# Reading a nanobody interface on a DMP19 family protein

An asparagine on one of the target's helices sits where two loops of a nanobody meet, held by backbone hydrogen bonds. The target is a DMP19 family protein from Flavobacteriales, possibly one domain of it.

Target: MTIELVHELFTAIAEANTNPFRILDGQNILKGNPVAKNIFVSVNGDGLIKNGGFDTYLYEIKSGKITNTHVKQAFEEIGFTSGLEILNKARRSANLNALDMAYYQLDEEFEQLLTDYLQQHWDTPEFIAYCDSISFKRDQ

Starting nanobody: QVQLQESGGGLVQAGGSLRLSCAVSGIKVYRANMYWYRQAPGKQRELVAIILFNGGTDYADSAKGRFTISRDNTKNTVYLQMDNLKPEDTAVYYCNAVWRKQEYWGQGTQVTVSS

Modelled complex:
Amino acid sequence: MTIELVHELFTAIAEANTNPFRILDGQNILKGNPVAKNIFVSVNGDGLIKNGGFDTYLYEIKSGKITNTHVKQAFEEIGFTSGLEILNKARRSANLNALDMAYYQLDEEFEQLLTDYLQQHWDTPEFIAYCDSISFKRDQ
Amino acid sequence: QVQLQESGGGLVQAGGSLRLSCAVSGIKVYRANMYWYRQAPGKQRELVAIILFNGGTDYADSAKGRFTISRDNTKNTVYLQMDNLKPEDTAVYYCNAVWRKQEYWGQGTQVTVSS
Repeated sequence: MTIELVHELFTAIAEANTNPFRILDGQNILKGNPVAKNIFVSVNGDGLIKNGGFDTYLYEIKSGKITNTHVKQAFEEIGFTSGLEILNKARRSANLNALDMAYYQLDEEFEQLLTDYLQQHWDTPEFIAYCDSISFKRDQ
Repeated sequence: QVQLQESGGGLVQAGGSLRLSCAVSGIKVYRANMYWYRQAPGKQRELVAIILFNGGTDYADSAKGRFTISRDNTKNTVYLQMDNLKPEDTAVYYCNAVWRKQEYWGQGTQVTVSS
């Protein structure tokens, strides 16, 4: 299981379930396969923070169908407690730049946790059926 | 150190094709928002294509149906496949990345389309 494969799966999930330019518009994914949901929500939440910082994230999360609560739950499900702790602080902090810098140190941890999470569910019948439903080829 | 290096430009006849490459170092292309821009002589730089960190793509109206942005996460490279090229596509093409609130630019590659 590689992080590159996780991002290929994420792209397939995004294309099947939402307009990619509405990063936090995932109504169908929130009601769908729980593994796909957690991957979609985690990658989008992390990516918003990693690209534009917490000020961009907090702005975008206000208007999307995917809420801050959804992102927190997805981080919890994949075991990303370090990111969750920083995210919780960002909601109450005037110093978002310091939190951005702390969060930027978590790239390898996030990717390892996301990869491990996908590996845990990779061969489950429900996840296999989901991949078939979106025409995602599970073999590399 | 984030660095972007474009290649694949050149001279091509109208109706022809080119593939531009943007080799990226210092970040993974799947973490950043990646863009192609172009600038013709005497004109302002204009957006051509987008690939977001989440893999979502979009195009300027002038590029839709002719150009395709893609990436290879293993080679850490972004591509612009340009088909059915027109003299109006003549420009310097630039790769651009946005990551951690910073912009990064390549030096550009010249594309010249002859009639």

That asparagine is N51. Numbering runs sequentially along each chain rather than following an antibody scheme. All structures and binding changes here are computed predictions, not observations. Each design makes substitutions in the baseline, the best nanobody so far.

## N33R and F53M

Problem: In the binder, N33 of CDR1 makes a backbone hydrogen bond to target N51, and F53 of CDR2 rests against target I23, N44 and G47. Would N33R with F53M outcompete the baseline?

Solution: No, it is predicted to lose badly. R33 keeps the bond, while M53 lies against target V43 and G47. Losing the aromatic ring may hurt, but the arginine could also be responsible.

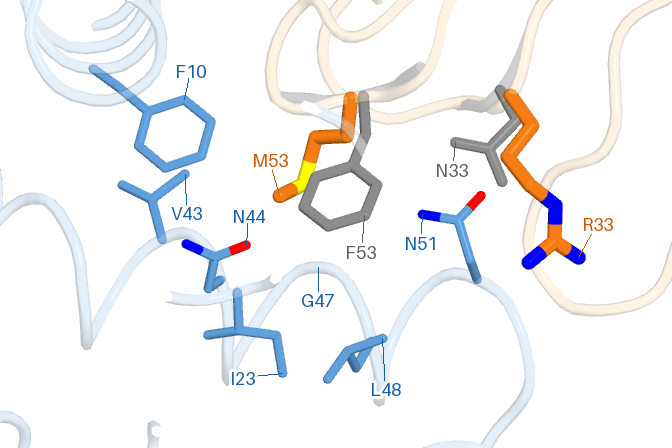
F53M and N33R near target I23, V43, N44, G47 and N51, with old side chains gray, new ones orange and target residues blue. Dashes in these pictures mark polar contacts in a single prediction; the description keeps to bonds found in a majority of the models.

## Y30R and A32L

Problem: In CDR1, Y30 leans on target I3 and H7, while A32 grazes N51. Is binding preserved with Y30R and A32L?

Solution: Preserved and improved, by prediction, so both carry forward. R30 forms a salt bridge with target E4 and hydrogen-bonds to H7. L32 still only grazes N51, but binder W99 now settles against it. Charge pairing and loop shape may both help.

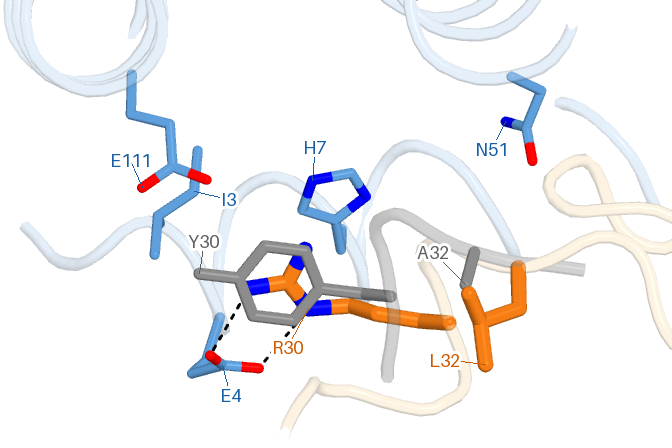
Y30R and A32L near target I3, E4, H7 and N51.

## L52R

Problem: In this baseline, L52 of CDR2 has no lasting target contact. How does L52R affect binding?

Solution: The predicted effect is neutral, and the baseline stays. Arginine finds no partner either, which probably explains why its charge matters little.

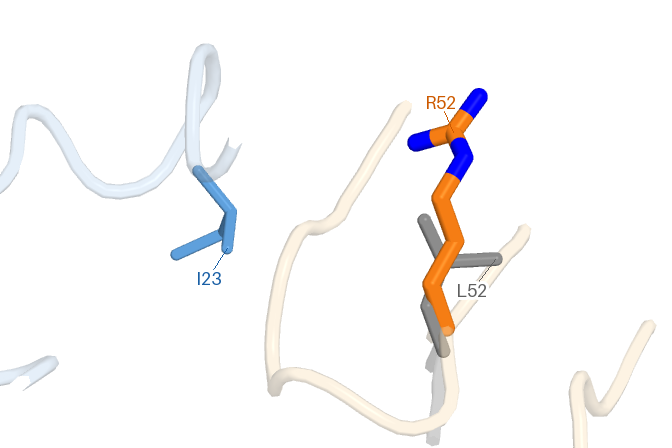
L52R near target I23.

## R100K

Problem: R100 of CDR3 bonds backbone to backbone with target K50 and N51, lies against Y104 and hydrogen-bonds to its backbone. Which way does R100K move binding?

Solution: Sharply upward in the prediction, and K100 joins the baseline. It keeps the K50 backbone bond, packs against target K50 and Y104, and forms a salt bridge with D107, which binder R31 relinquishes. The smaller charged tip may fit better beside that aspartate.

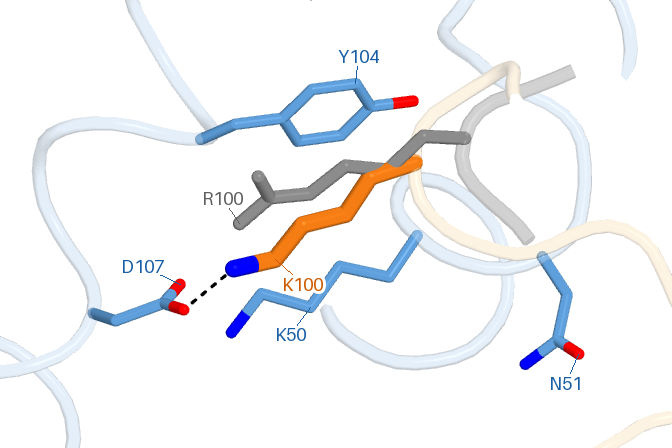
R100K with target K50, N51, Y104 and D107.

## Q102E

Problem: Q102 of CDR3 makes no consistent target contact. Would Q102E outcompete the baseline?

Solution: Plausibly not; they are predicted to be evenly matched, so Q102 stays. The glutamate also stays clear of the target, apparently too distant to matter.

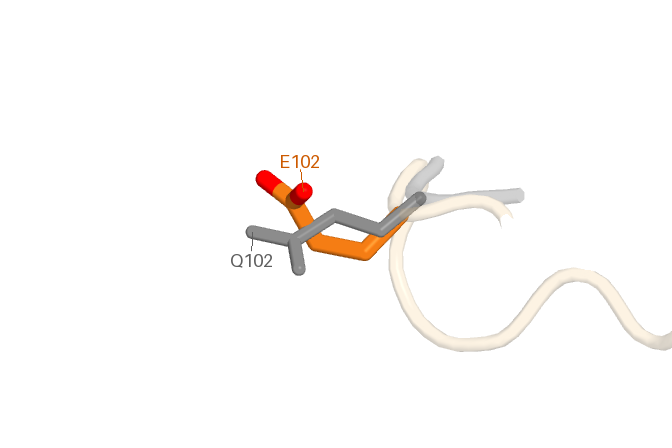
Q102E, with no target residue close enough to draw.

## W99D

Problem: W99 of CDR3 rests on target K50 and N51. Does binding survive W99D?

Solution: No, predicted binding is greatly reduced. Aspartate only brushes K50. Pairing an acid with that lysine sounds attractive, but the broad surface of the ring seems to matter more.

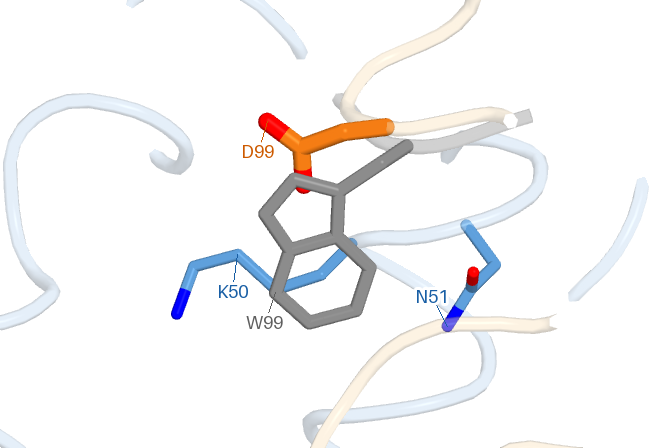
W99D beside target K50 and N51.

## L32I and G55D

Problem: Binder L32 skims target N51, and G55 of CDR2 has no stable contact. What is the effect of L32I with G55D?

Solution: Strongly unfavourable, as modelled. I32 still skims N51, and D55 scarcely reaches target T11 and P20. Branching near the backbone could disturb CDR1, or target E15 could repel the new acid; this design cannot separate them.

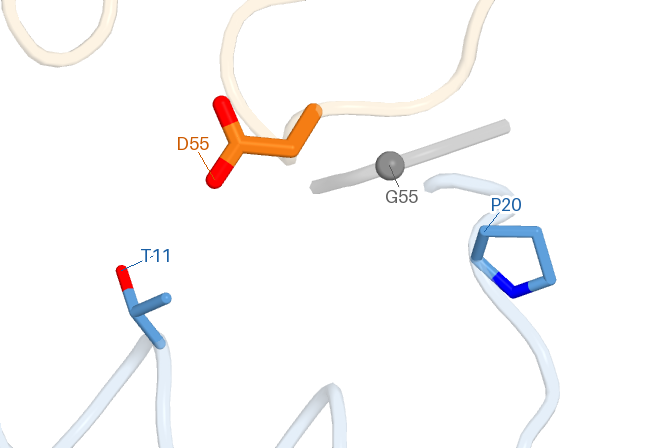
G55D near target T11 and P20.

## K28N and W99Q

Problem: K28 of CDR1 lies against target E4, and W99 covers K50 and N51. In which direction do K28N and W99Q shift binding?

Solution: Steeply downward, by prediction. N28 lets go of the target, and Q99 hardly meets K50 and N51. Either loss could be responsible.

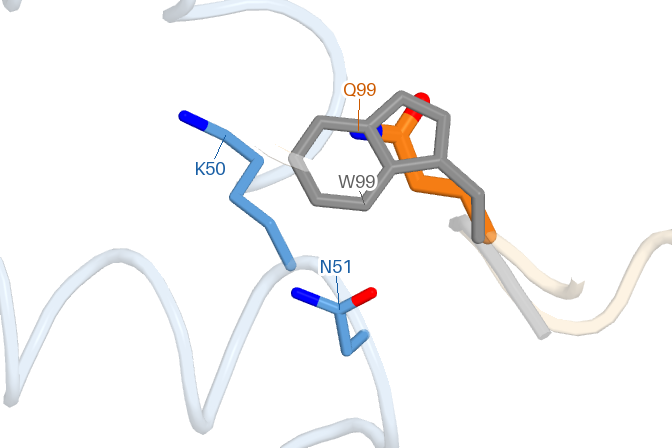
W99Q beside target K50 and N51.

## W99Q

Problem: Binder W99 again starts against target K50 and N51. Would W99Q alone outcompete the baseline?

Solution: No, it is expected to lose heavily. Glutamine makes only glancing contact, so this substitution could by itself explain the previous result. Being uncharged, it also suggests that W99D suffered from lost packing rather than charge alone.

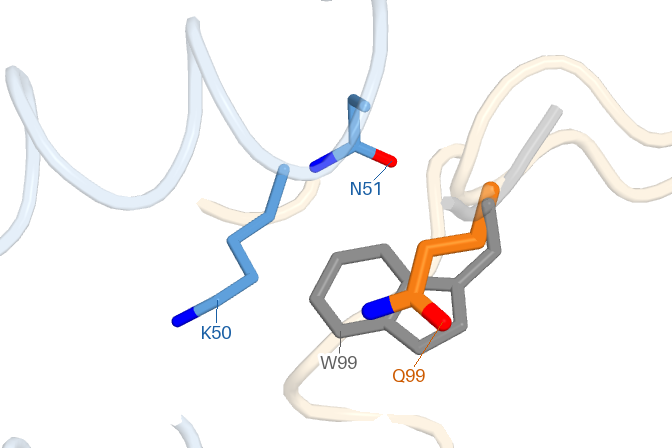
W99Q as a single substitution, with target K50 and N51.

## G55I

Problem: Binder G55 has no side chain and no regular target contact. Is binding preserved with G55I?

Solution: Yes, and predicted to improve, so I55 enters the baseline. It nestles against target A14, E15 and T18 and makes a backbone hydrogen bond to R22. A hydrophobic side chain probably fills unused space where the target's helix gives way to a loop.

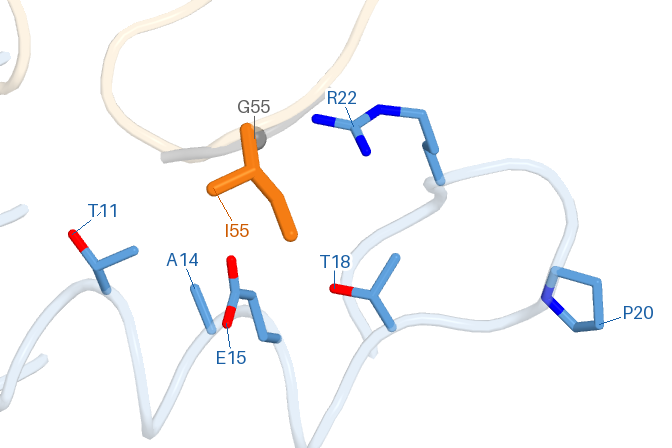
G55I among target A14, E15, T18 and R22.

## R30N and K100V

Problem: Binder R30 now lies along target H7 and E8 and hydrogen-bonds to T11. Binder K100 contacts target K50 and Y104 and pairs with D107. How do R30N and K100V affect binding?

Solution: Unfavourably: predicted binding suffers. N30 only brushes its neighbours. V100 keeps the backbone bond and packing but cannot form the salt bridge, which passes to binder R31. Both substitutions sacrifice reach and positive charge, so either may contribute.

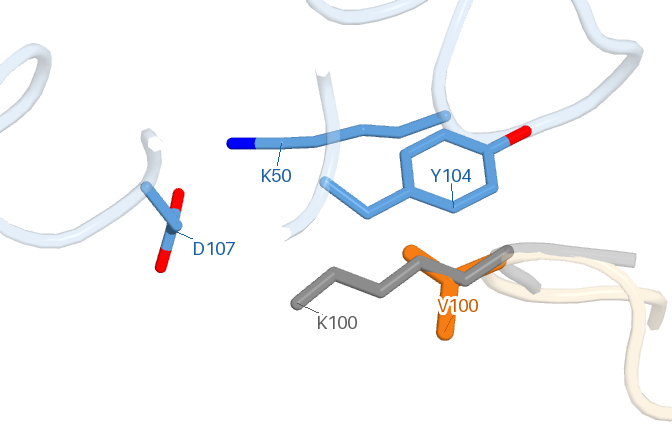
K100V with target K50, Y104 and D107.

## L32G

Problem: Binder L32 makes only faint contact with target N51. Which way does L32G move binding?

Solution: Far downward, as computed. The faint contact persists, but binder R30 loses target E8 and T11, and binder F53 leaves target F10. Leucine may support the loops that make those contacts.

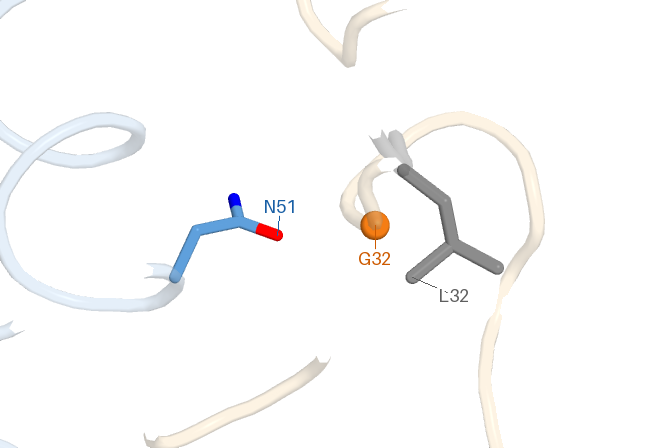
L32G near target N51.

## L32F

Problem: Would L32F, placing a larger side chain where the binder's leucine grazes target N51, outcompete the baseline?

Solution: No, it is predicted to fall far behind. The contacts are essentially unchanged and do not explain this. Perhaps the position needs a particular shape rather than simply bulk.

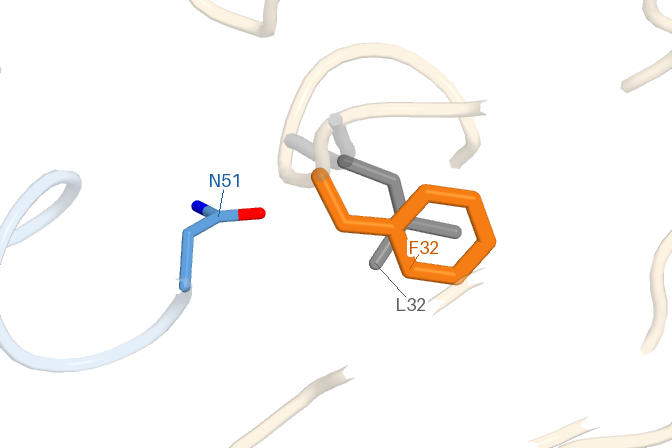
L32F near target N51.

## F53K

Problem: Binder F53 now sits among target F10, N44, G47 and L48. Is binding preserved with F53K?

Solution: No, predicted binding is much reduced. The complex cannot be modelled with confidence, so the new contacts are unknown. A charge is probably unwelcome in this largely nonpolar hollow.

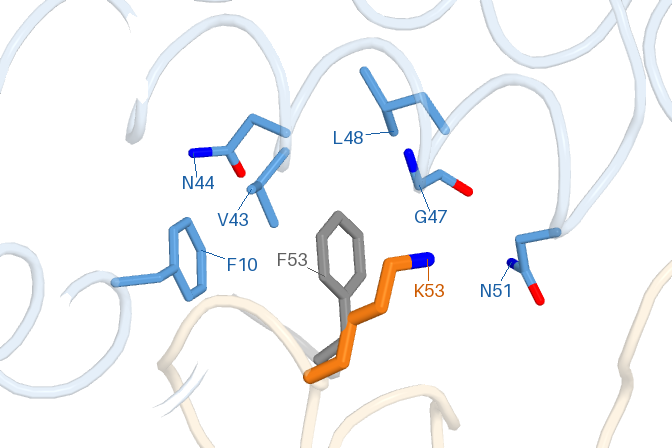
F53K near target F10, N44, G47 and L48.

## G56R and W99F

Problem: G56 of CDR2 just reaches target R22, while W99 lies on K50 and N51. What is the effect of G56R with W99F?

Solution: Unfavourable in the prediction. R56 finds no lasting partner, while F99 retains both contacts. The drop is milder than with aspartate or glutamine at 99, suggesting that a ring helps, though either substitution could cause the loss.

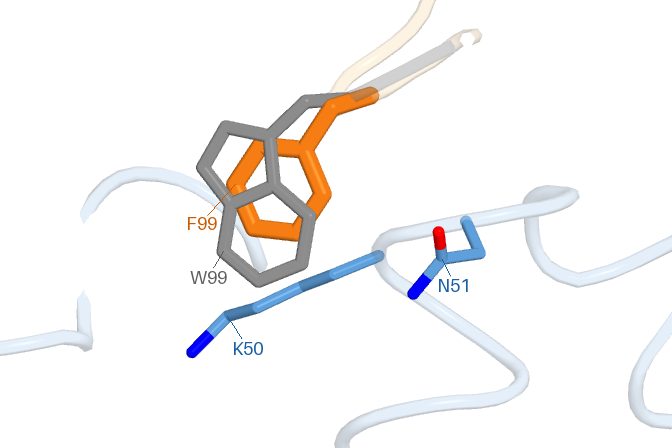
W99F beside target K50 and N51.

## L32S

Problem: Binder L32 brushes target N51. In which direction does L32S, a small polar replacement, shift binding?

Solution: Sharply downward, by prediction. Serine still brushes N51, but as with glycine, binder R30 loses target E8 and T11 and binder F53 loses target F10. This again suggests a structural role for leucine.

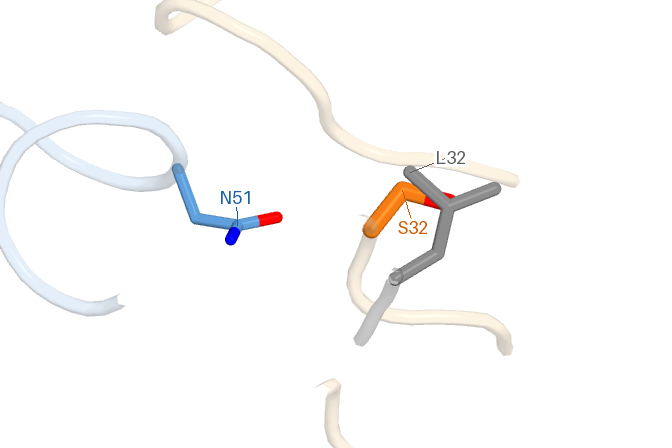
L32S near target N51.

## The final design

The best design carries Y30R, A32L, G55I and R100K. It is predicted to bind far better than the start, with a confidently modelled interface.

Final nanobody: QVQLQESGGGLVQAGGSLRLSCAVSGIKVRRLNMYWYRQAPGKQRELVAIILFNIGTDYADSAKGRFTISRDNTKNTVYLQMDNLKPEDTAVYYCNAVWKKQEYWGQGTQVTVSS

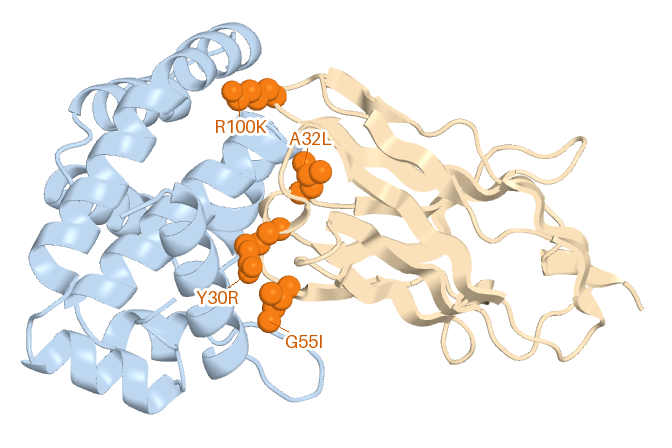
The final complex, with the target pale blue, the binder pale orange and side chains that differ from the start as orange spheres.

## What this target wants

The predictions favor nonpolar packing around a core of backbone hydrogen bonds to target K50 and N51. Binder F53 supplies a ring for the hollow at target F10, G47 and L48, W99 covers target K50 and N51, and I55 extends the packing to target A14, E15 and T18.

At the acidic edges, the predictions favor long, positive side chains. Lysine is preferred to arginine at binder 100, facing target D107, while binder R31 and K101 pair with target E111 and D100. Binder R30 reaches target H7, E8 and T11, although its contribution was never isolated.

They also favor keeping binder L32, which hardly touches the target yet outperforms smaller and larger replacements. Avoid lysine at binder 53 and smaller polar residues at 99, and expect little from adding charge at 52 or 102, where the target is out of reach.